Biochemist: The target is a thioesterase domain-containing protein from Veillonellaceae: MTASEQRVYDDLANSPFDQLMGFDISEISQDGLTLVFHNVGTAWDNPNGTLYGGVFYGMAASVTEKMCLLHGLKPRLLDLAVNHIRPGKADTDIVVKTFFIHEGRTTAVAVCEFFDNEKRRLAYAKATFTVKADGGER

The starting minibinder is: SKEEREEKAREAMLERLEKLAEELKEILPGNKELQQALQAVIQLVRNSKDFAAAQAIAYKVLIKAKLELYKKKKEQEEEEEN

Here is the predicted structure of the unmutated complex.
Amino acid sequence: MTASEQRVYDDLANSPFDQLMGFDISEISQDGLTLVFHNVGTAWDNPNGTLYGGVFYGMAASVTEKMCLLHGLKPRLLDLAVNHIRPGKADTDIVVKTFFIHEGRTTAVAVCEFFDNEKRRLAYAKATFTVKADGGER
Amino acid sequence: SKEEREEKAREAMLERLEKLAEELKEILPGNKELQQALQAVIQLVRNSKDFAAAQAIAYKVLIKAKLELYKKKKEQEEEEEN
Repeated sequence: MTASEQRVYDDLANSPFDQLMGFDISEISQDGLTLVFHNVGTAWDNPNGTLYGGVFYGMAASVTEKMCLLHGLKPRLLDLAVNHIRPGKADTDIVVKTFFIHEGRTTAVAVCEFFDNEKRRLAYAKATFTVKADGGER
Repeated sequence: SKEEREEKAREAMLERLEKLAEELKEILPGNKELQQALQAVIQLVRNSKDFAAAQAIAYKVLIKAKLELYKKKKEQEEEEEN
């Protein structure tokens, strides 16, 4: 068990947003994180009965930040874009994967991918963070 | 209906917690404090009229339990690889 992984678990336990989302951890490694959102109940519905599109933004922001925490970075979200591809169905699980495409001295860019149980893509997100290494040496 | 979907959400959370409680007893039988905390939040989720609030409280215990199980799993993997 590494300090990196501990930071992610601690963040999940103590973040009010994550407590409401109820994420499961499916995979954790230095190369990426896979979480599961159990899309149950009616709080997440849009008027058409599918997952409200804004929820993908919240998930993307939270999950990509955890990728930064895993790598010992102190992130500040600079930019977030989401492409909506397919609707998220009510009462289904959504698999959320994140990994870096760039980790530099002052910026990090993470991708967040969203899939249903049939592995069909629901959304694609890219988040840019300004970063400092934990402990102040960046 | 909304009530039916909310009750299904409660049952799904209970199922997650109960499965985790079984794993905790099997894999970490010595961690009685965490086992007791997990049973307490199972009762909270089962009985609370405010499911969202109950889930938030239970989630803290759920994640702590998953962390401790993950630590044990990594210890076993390292022992087997050597």

Where do they meet?

Structural biologist: Every structure and outcome here is computed, and none is measured in an assay. Binder helix 3 lies along the target's N-terminal helix and reaches its residues Q19 to I28. Binder helix 1 meets target G22, D24, H38 and the V40 to T42 loop.

Biochemist: Would you estimate that E6S/Y59E strengthens, weakens or preserves binding?

Structural biologist: Weakens it greatly, by this estimate, and no reliable pose emerges. Binder E6 hydrogen-bonds to target T42, while Y59 rests on target D18, Q19, G22 and F23 and bonds to the F23 backbone. Serine may be too short, and glutamate puts negative charge near D18, but their effects cannot be separated.

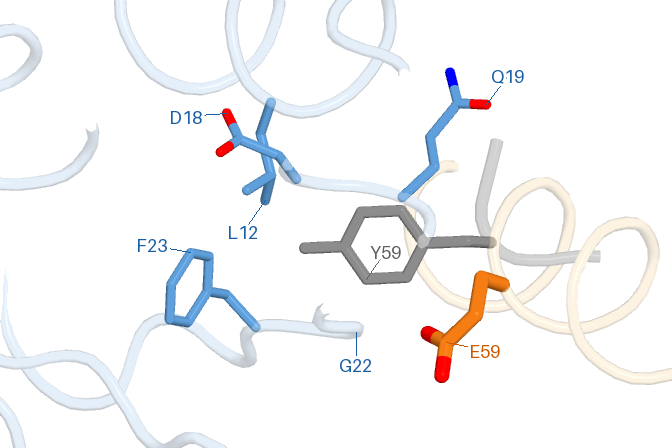
Y59E beside target D18, Q19, G22 and F23, with the old side chain gray, the new one orange and target residues blue. Dashes in these pictures mark polar contacts in a single prediction; the text follows the consensus of the predictions, so the two can differ.

Biochemist: Is R16Y a gain-of-affinity substitution?

Structural biologist: No, predicted affinity drops sharply, with no dependable pose. Binder R16 forms a salt bridge with target D24, bonds to the G22 backbone and leans on H38. Tyrosine presumably lacks the necessary charge and flexibility.

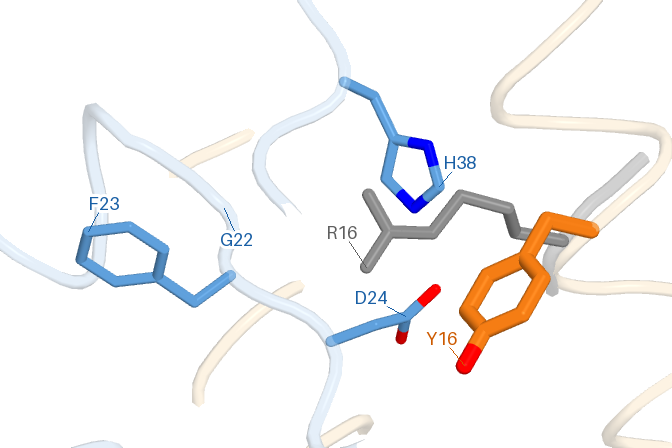
R16Y, overlaid on the earlier pose, near target G22, D24 and H38.

Biochemist: Does L62Y hurt binding?

Structural biologist: No, it is predicted to help, and it joins the running best. In helix 3, leucine only grazes target D24, whereas tyrosine packs against it and donates a hydrogen bond. That apparently outweighs binder R16 losing target G22 and D24, and binder K60 leaving Q19.

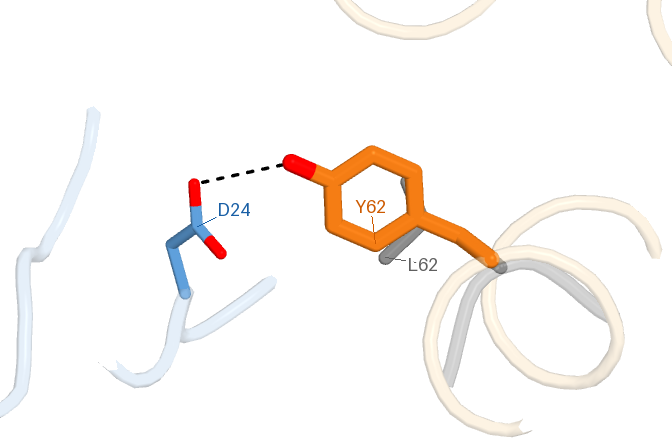
L62Y beside target D24.

Biochemist: How does R16H/Y59N compare with the running best?

Structural biologist: It probably underperforms by a wide margin, and its placement is uncertain. Both side chains shrink, putting at risk R16's contact with target H38 and Y59's hold on Q19, G22 and F23. Either could be responsible.

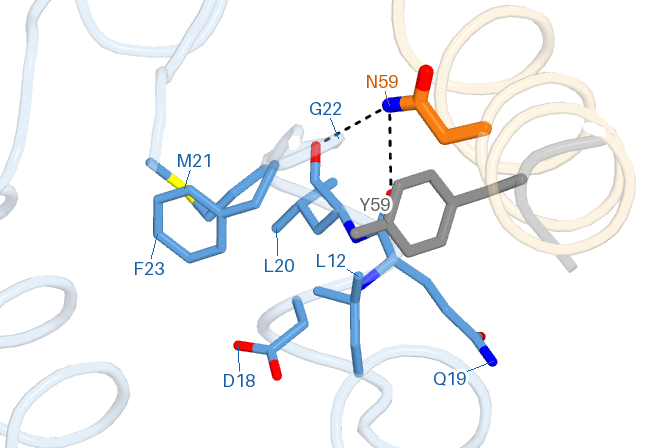
Y59N near target Q19, G22 and F23.

Biochemist: Would L67Y be a gain or a loss?

Structural biologist: Neither, in the prediction, so leucine stays. This helix 3 position keeps target Y9 and exchanges M1 for Q6, seemingly an even trade.

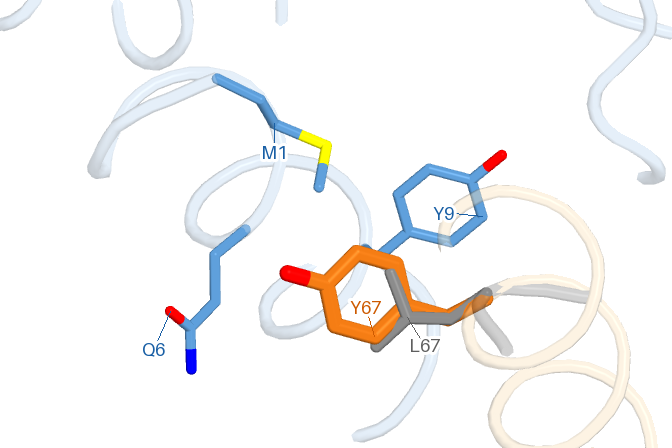
L67Y with target M1, Q6 and Y9.

Biochemist: Explain what A9Y/K66V does to binding.

Structural biologist: It severely impairs modelled binding, leaving no credible pose. Binder A9 sits against target V40, where a ring may not fit, and valine cannot reproduce K66's salt bridge to target D24. Neither substitution is isolated.

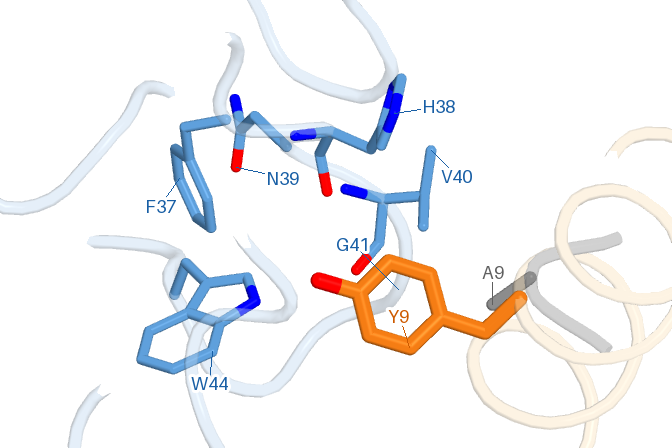
A9Y, overlaid on the earlier pose, near target H38, V40 and G41.

Biochemist: What is your best estimate for R5Y?

Structural biologist: It weakens binding, by this estimate. Arginine in helix 1 touches target T42, bonds to the G41 backbone and pairs with D45 and D91; tyrosine merely rests on A43. Binder K2 and E6 also lose T42. Although R16 regains target G22 and D24, the loop probably has too little polar support.

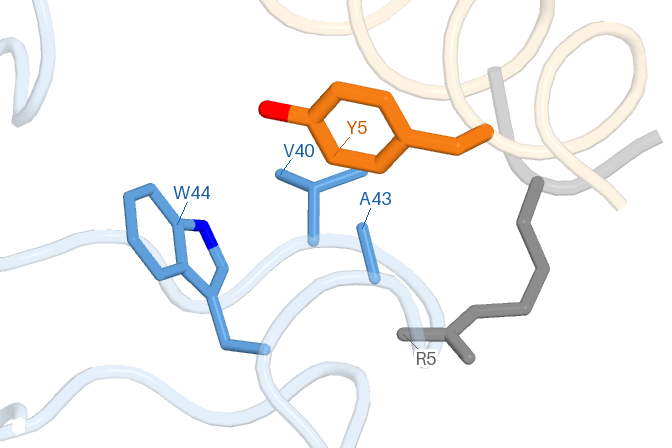
R5Y near target V40, A43 and W44, with the old binder overlaid on the new pose.

Biochemist: Does Q55K/I63M raise affinity?

Structural biologist: Yes, predicted affinity improves, and both are carried forward. Binder K55 keeps glutamine's bond to the target L20 backbone. M63 retains target Y9, L12 and A13 and adds I25, while binder Y59 gains A13. Flexible methionine may fill this hydrophobic patch better, though the credit belongs to the pair.

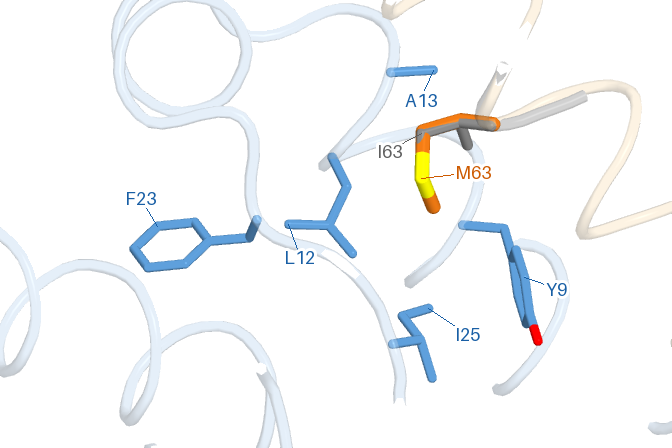
I63M among target Y9, L12, A13 and I25.

Biochemist: Is Y59L/Y62K harmful to binding?

Structural biologist: Yes, the predicted damage is large. L59 keeps only target Q19, losing A13, G22 and F23, backbone bond included. K62 forms a salt bridge with target D24, but binder K66 loses its own, and M63 leaves target Y9 and I25. Removing both rings seems to loosen helix 3.

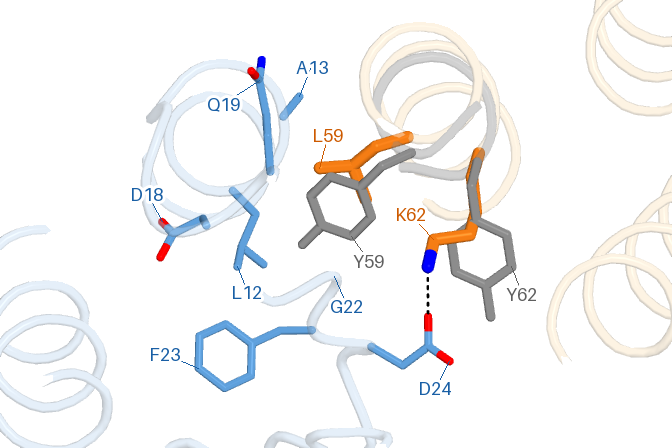
Y59L/Y62K with target A13, Q19, G22, F23 and D24.

Biochemist: Evaluate E6M/K74D against the running best.

Structural biologist: It probably falls far short. M6 only brushes target G41 and T42, without glutamate's hydrogen bonds. Binder D74 now bonds to the target M1 backbone, and K71 to Q6, apparently without compensating. The contacts do not fully explain so large a drop.

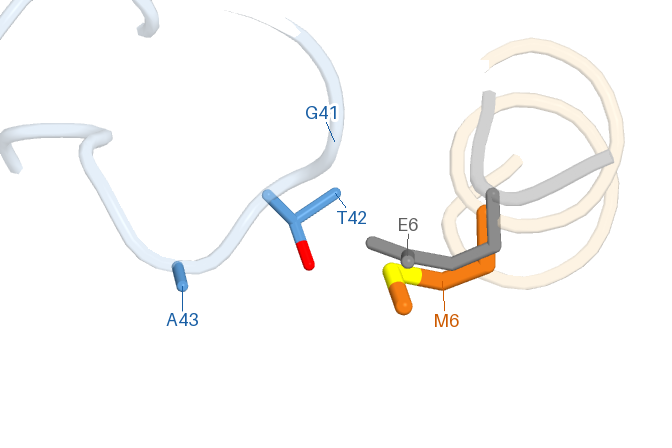
E6M beside target G41, T42 and A43.

Biochemist: Would R5Q/E78A be a gain or a loss?

Structural biologist: A predicted gain, making this the running best. Q5 gives up arginine's salt bridges and bonds to the side chain and backbone of target T42, displacing binder K2 and E6 there. Binder A12 gains target V40, and R16 recovers G22 and D24. A78 loses only a faint touch on target M1, so I suspect Q5 reseats helix 1, though it is not tested alone.

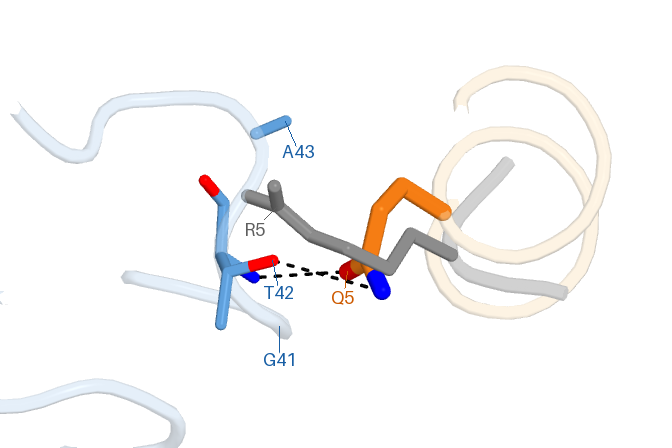
R5Q near target G41, T42 and A43, with the old binder overlaid on the new pose.

Biochemist: What does Q5R/Y62K do to binding?

Structural biologist: It impairs predicted binding. R5 restores its bridges to target D45 and D91, and binder K2 and E6 return to T42, but A12 loses V40 and R16 loses G22 and D24. K62 replaces tyrosine's packing and hydrogen bond on D24 with a salt bridge. Added charge pairs need not mean a better fit.

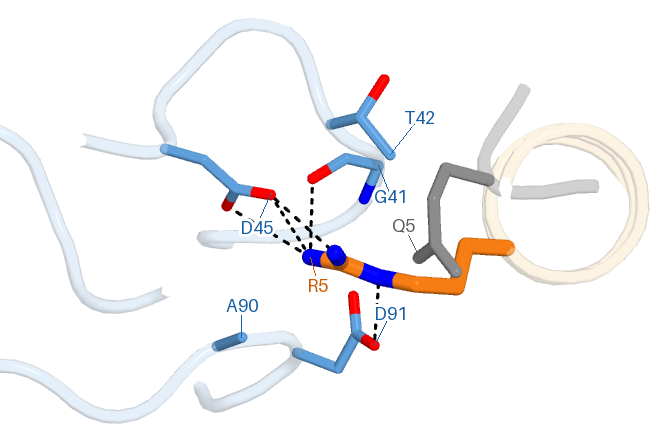
Q5R near target G41, T42, D45 and D91, with the old binder overlaid on the new pose.

Biochemist: Does L67Y/Y70H strengthen, weaken or preserve binding?

Structural biologist: Preserves it, by this estimate, and neither is adopted. Y67 covers target M1, Q6 and Y9 as leucine does. H70 keeps M1, Y9 and the hydrogen bond to E5 but loses I28, while binder K74 gains a salt bridge to E5.

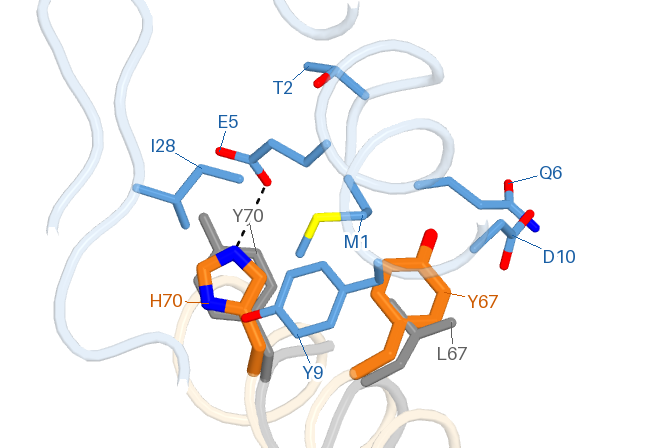
L67Y/Y70H with target M1, E5, Q6, Y9 and I28.

Biochemist: Is A52I/Y70H a gain in affinity?

Structural biologist: No, computed affinity is about the same. Binder A52 has no lasting contact, and isoleucine hardly reaches target L20. H70 gives up packing on target E5 and I28 but still bonds to E5.

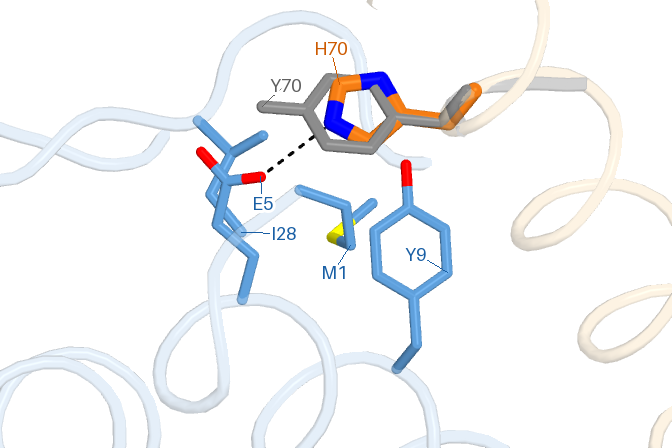
Y70H near target M1, E5, Y9 and I28.

Biochemist: Does M63F hurt binding?

Structural biologist: Yes, in the prediction. Phenylalanine touches the same target Y9, L12, A13 and I25, but binder A56 loses target Q19 and Y59 loses A13. The rigid ring may nudge helix 3 aside, despite new bonds from binder R16 to the target F23 backbone and from K60 to N14.

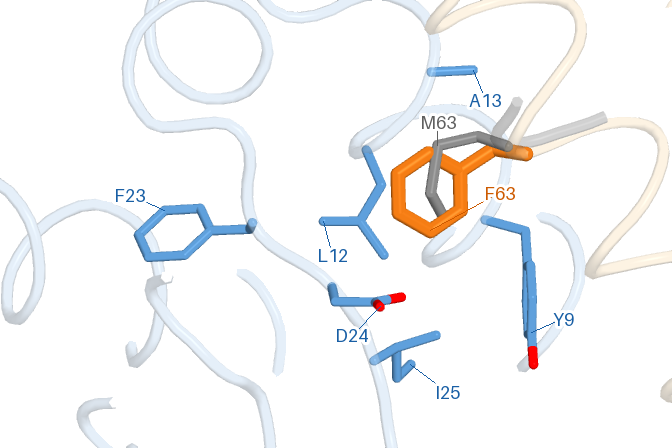
M63F among target Y9, L12, A13 and I25.

Biochemist: How does Y70H alone compare with the running best?

Structural biologist: It probably matches it, so tyrosine stays. Histidine retains target M1, Y9 and the bond to E5, suggesting that tyrosine's extra packing on E5 and I28 adds little.

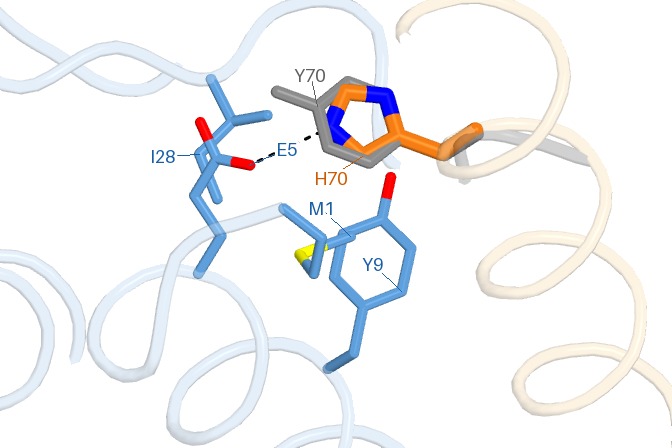
Y70H beside target M1, E5, Y9 and I28.

Biochemist: On this background, is L67Y a gain or a loss?

Structural biologist: Neither, as modelled, and it is not kept. Tyrosine holds target Q6 and Y9 and releases M1, which binder K74 picks up.

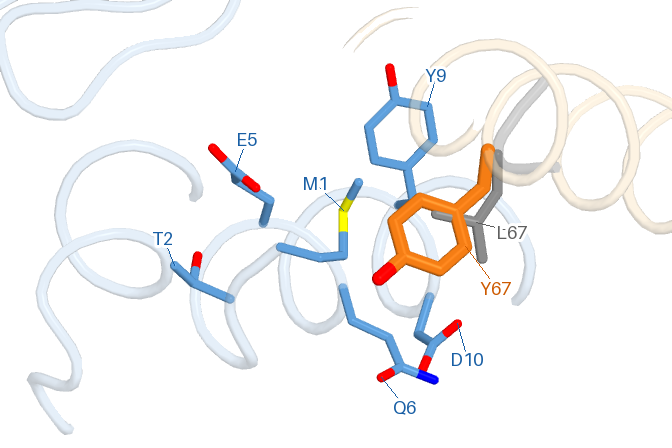
L67Y near target M1, Q6 and Y9.

Biochemist: Explain what Q5R/M63I does to binding.

Structural biologist: It impairs computed binding. I63 loses target I25, and R5 restores the old helix 1 contacts at the expense of binder A12 on target V40 and R16 on G22 and D24. Both reversions may contribute.

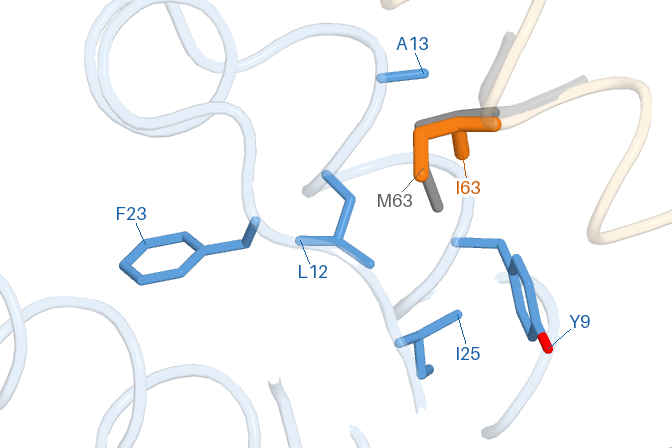
M63I among target Y9, L12, A13 and I25.

Biochemist: Which design comes out best overall?

Structural biologist: The one carrying R5Q/Q55K/L62Y/I63M/E78A, predicted to bind far better than the start, with a confidently modelled interface: SKEEQEEKAREAMLERLEKLAEELKEILPGNKELQQALQAVIQLVRNSKDFAAAKAIAYKVYMKAKLELYKKKKEQEAEEEN

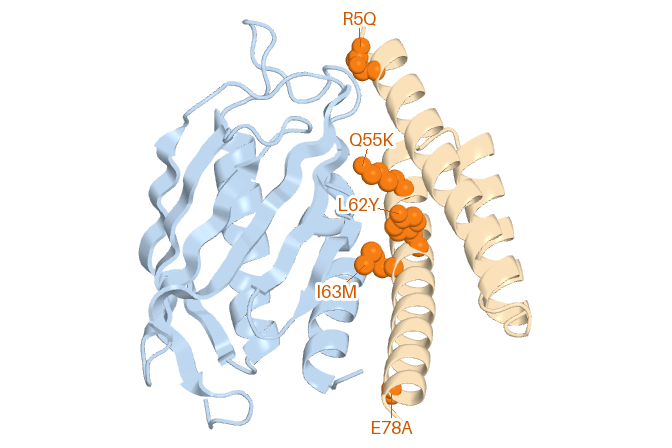
The final complex, with the target pale blue, the binder pale orange and side chains that differ from the start as orange spheres.

Biochemist: So what does this target want from a binder?

Structural biologist: On helix 3, the predictions favor tyrosine at 59, covering target Q19 to F23 and bonding to the backbone, and tyrosine at 62 against target D24. They favor flexible, hydrophobic methionine at 63 for target Y9, L12, A13 and I25, alongside lysine at 55 for the L20 backbone. Position 67 accepts leucine or tyrosine, and 70 accepts tyrosine or histidine, both able to bond to target E5.

On helix 1, they favor arginine at 16 for target G22 and D24, and probably glutamine at 5 for target T42. They disfavor aromatic rings at binder 5, 16 and 63. Mutants that replace Y59, Y62 or E6, or enlarge A9 while removing K66, also fare worse, though that evidence comes from paired substitutions.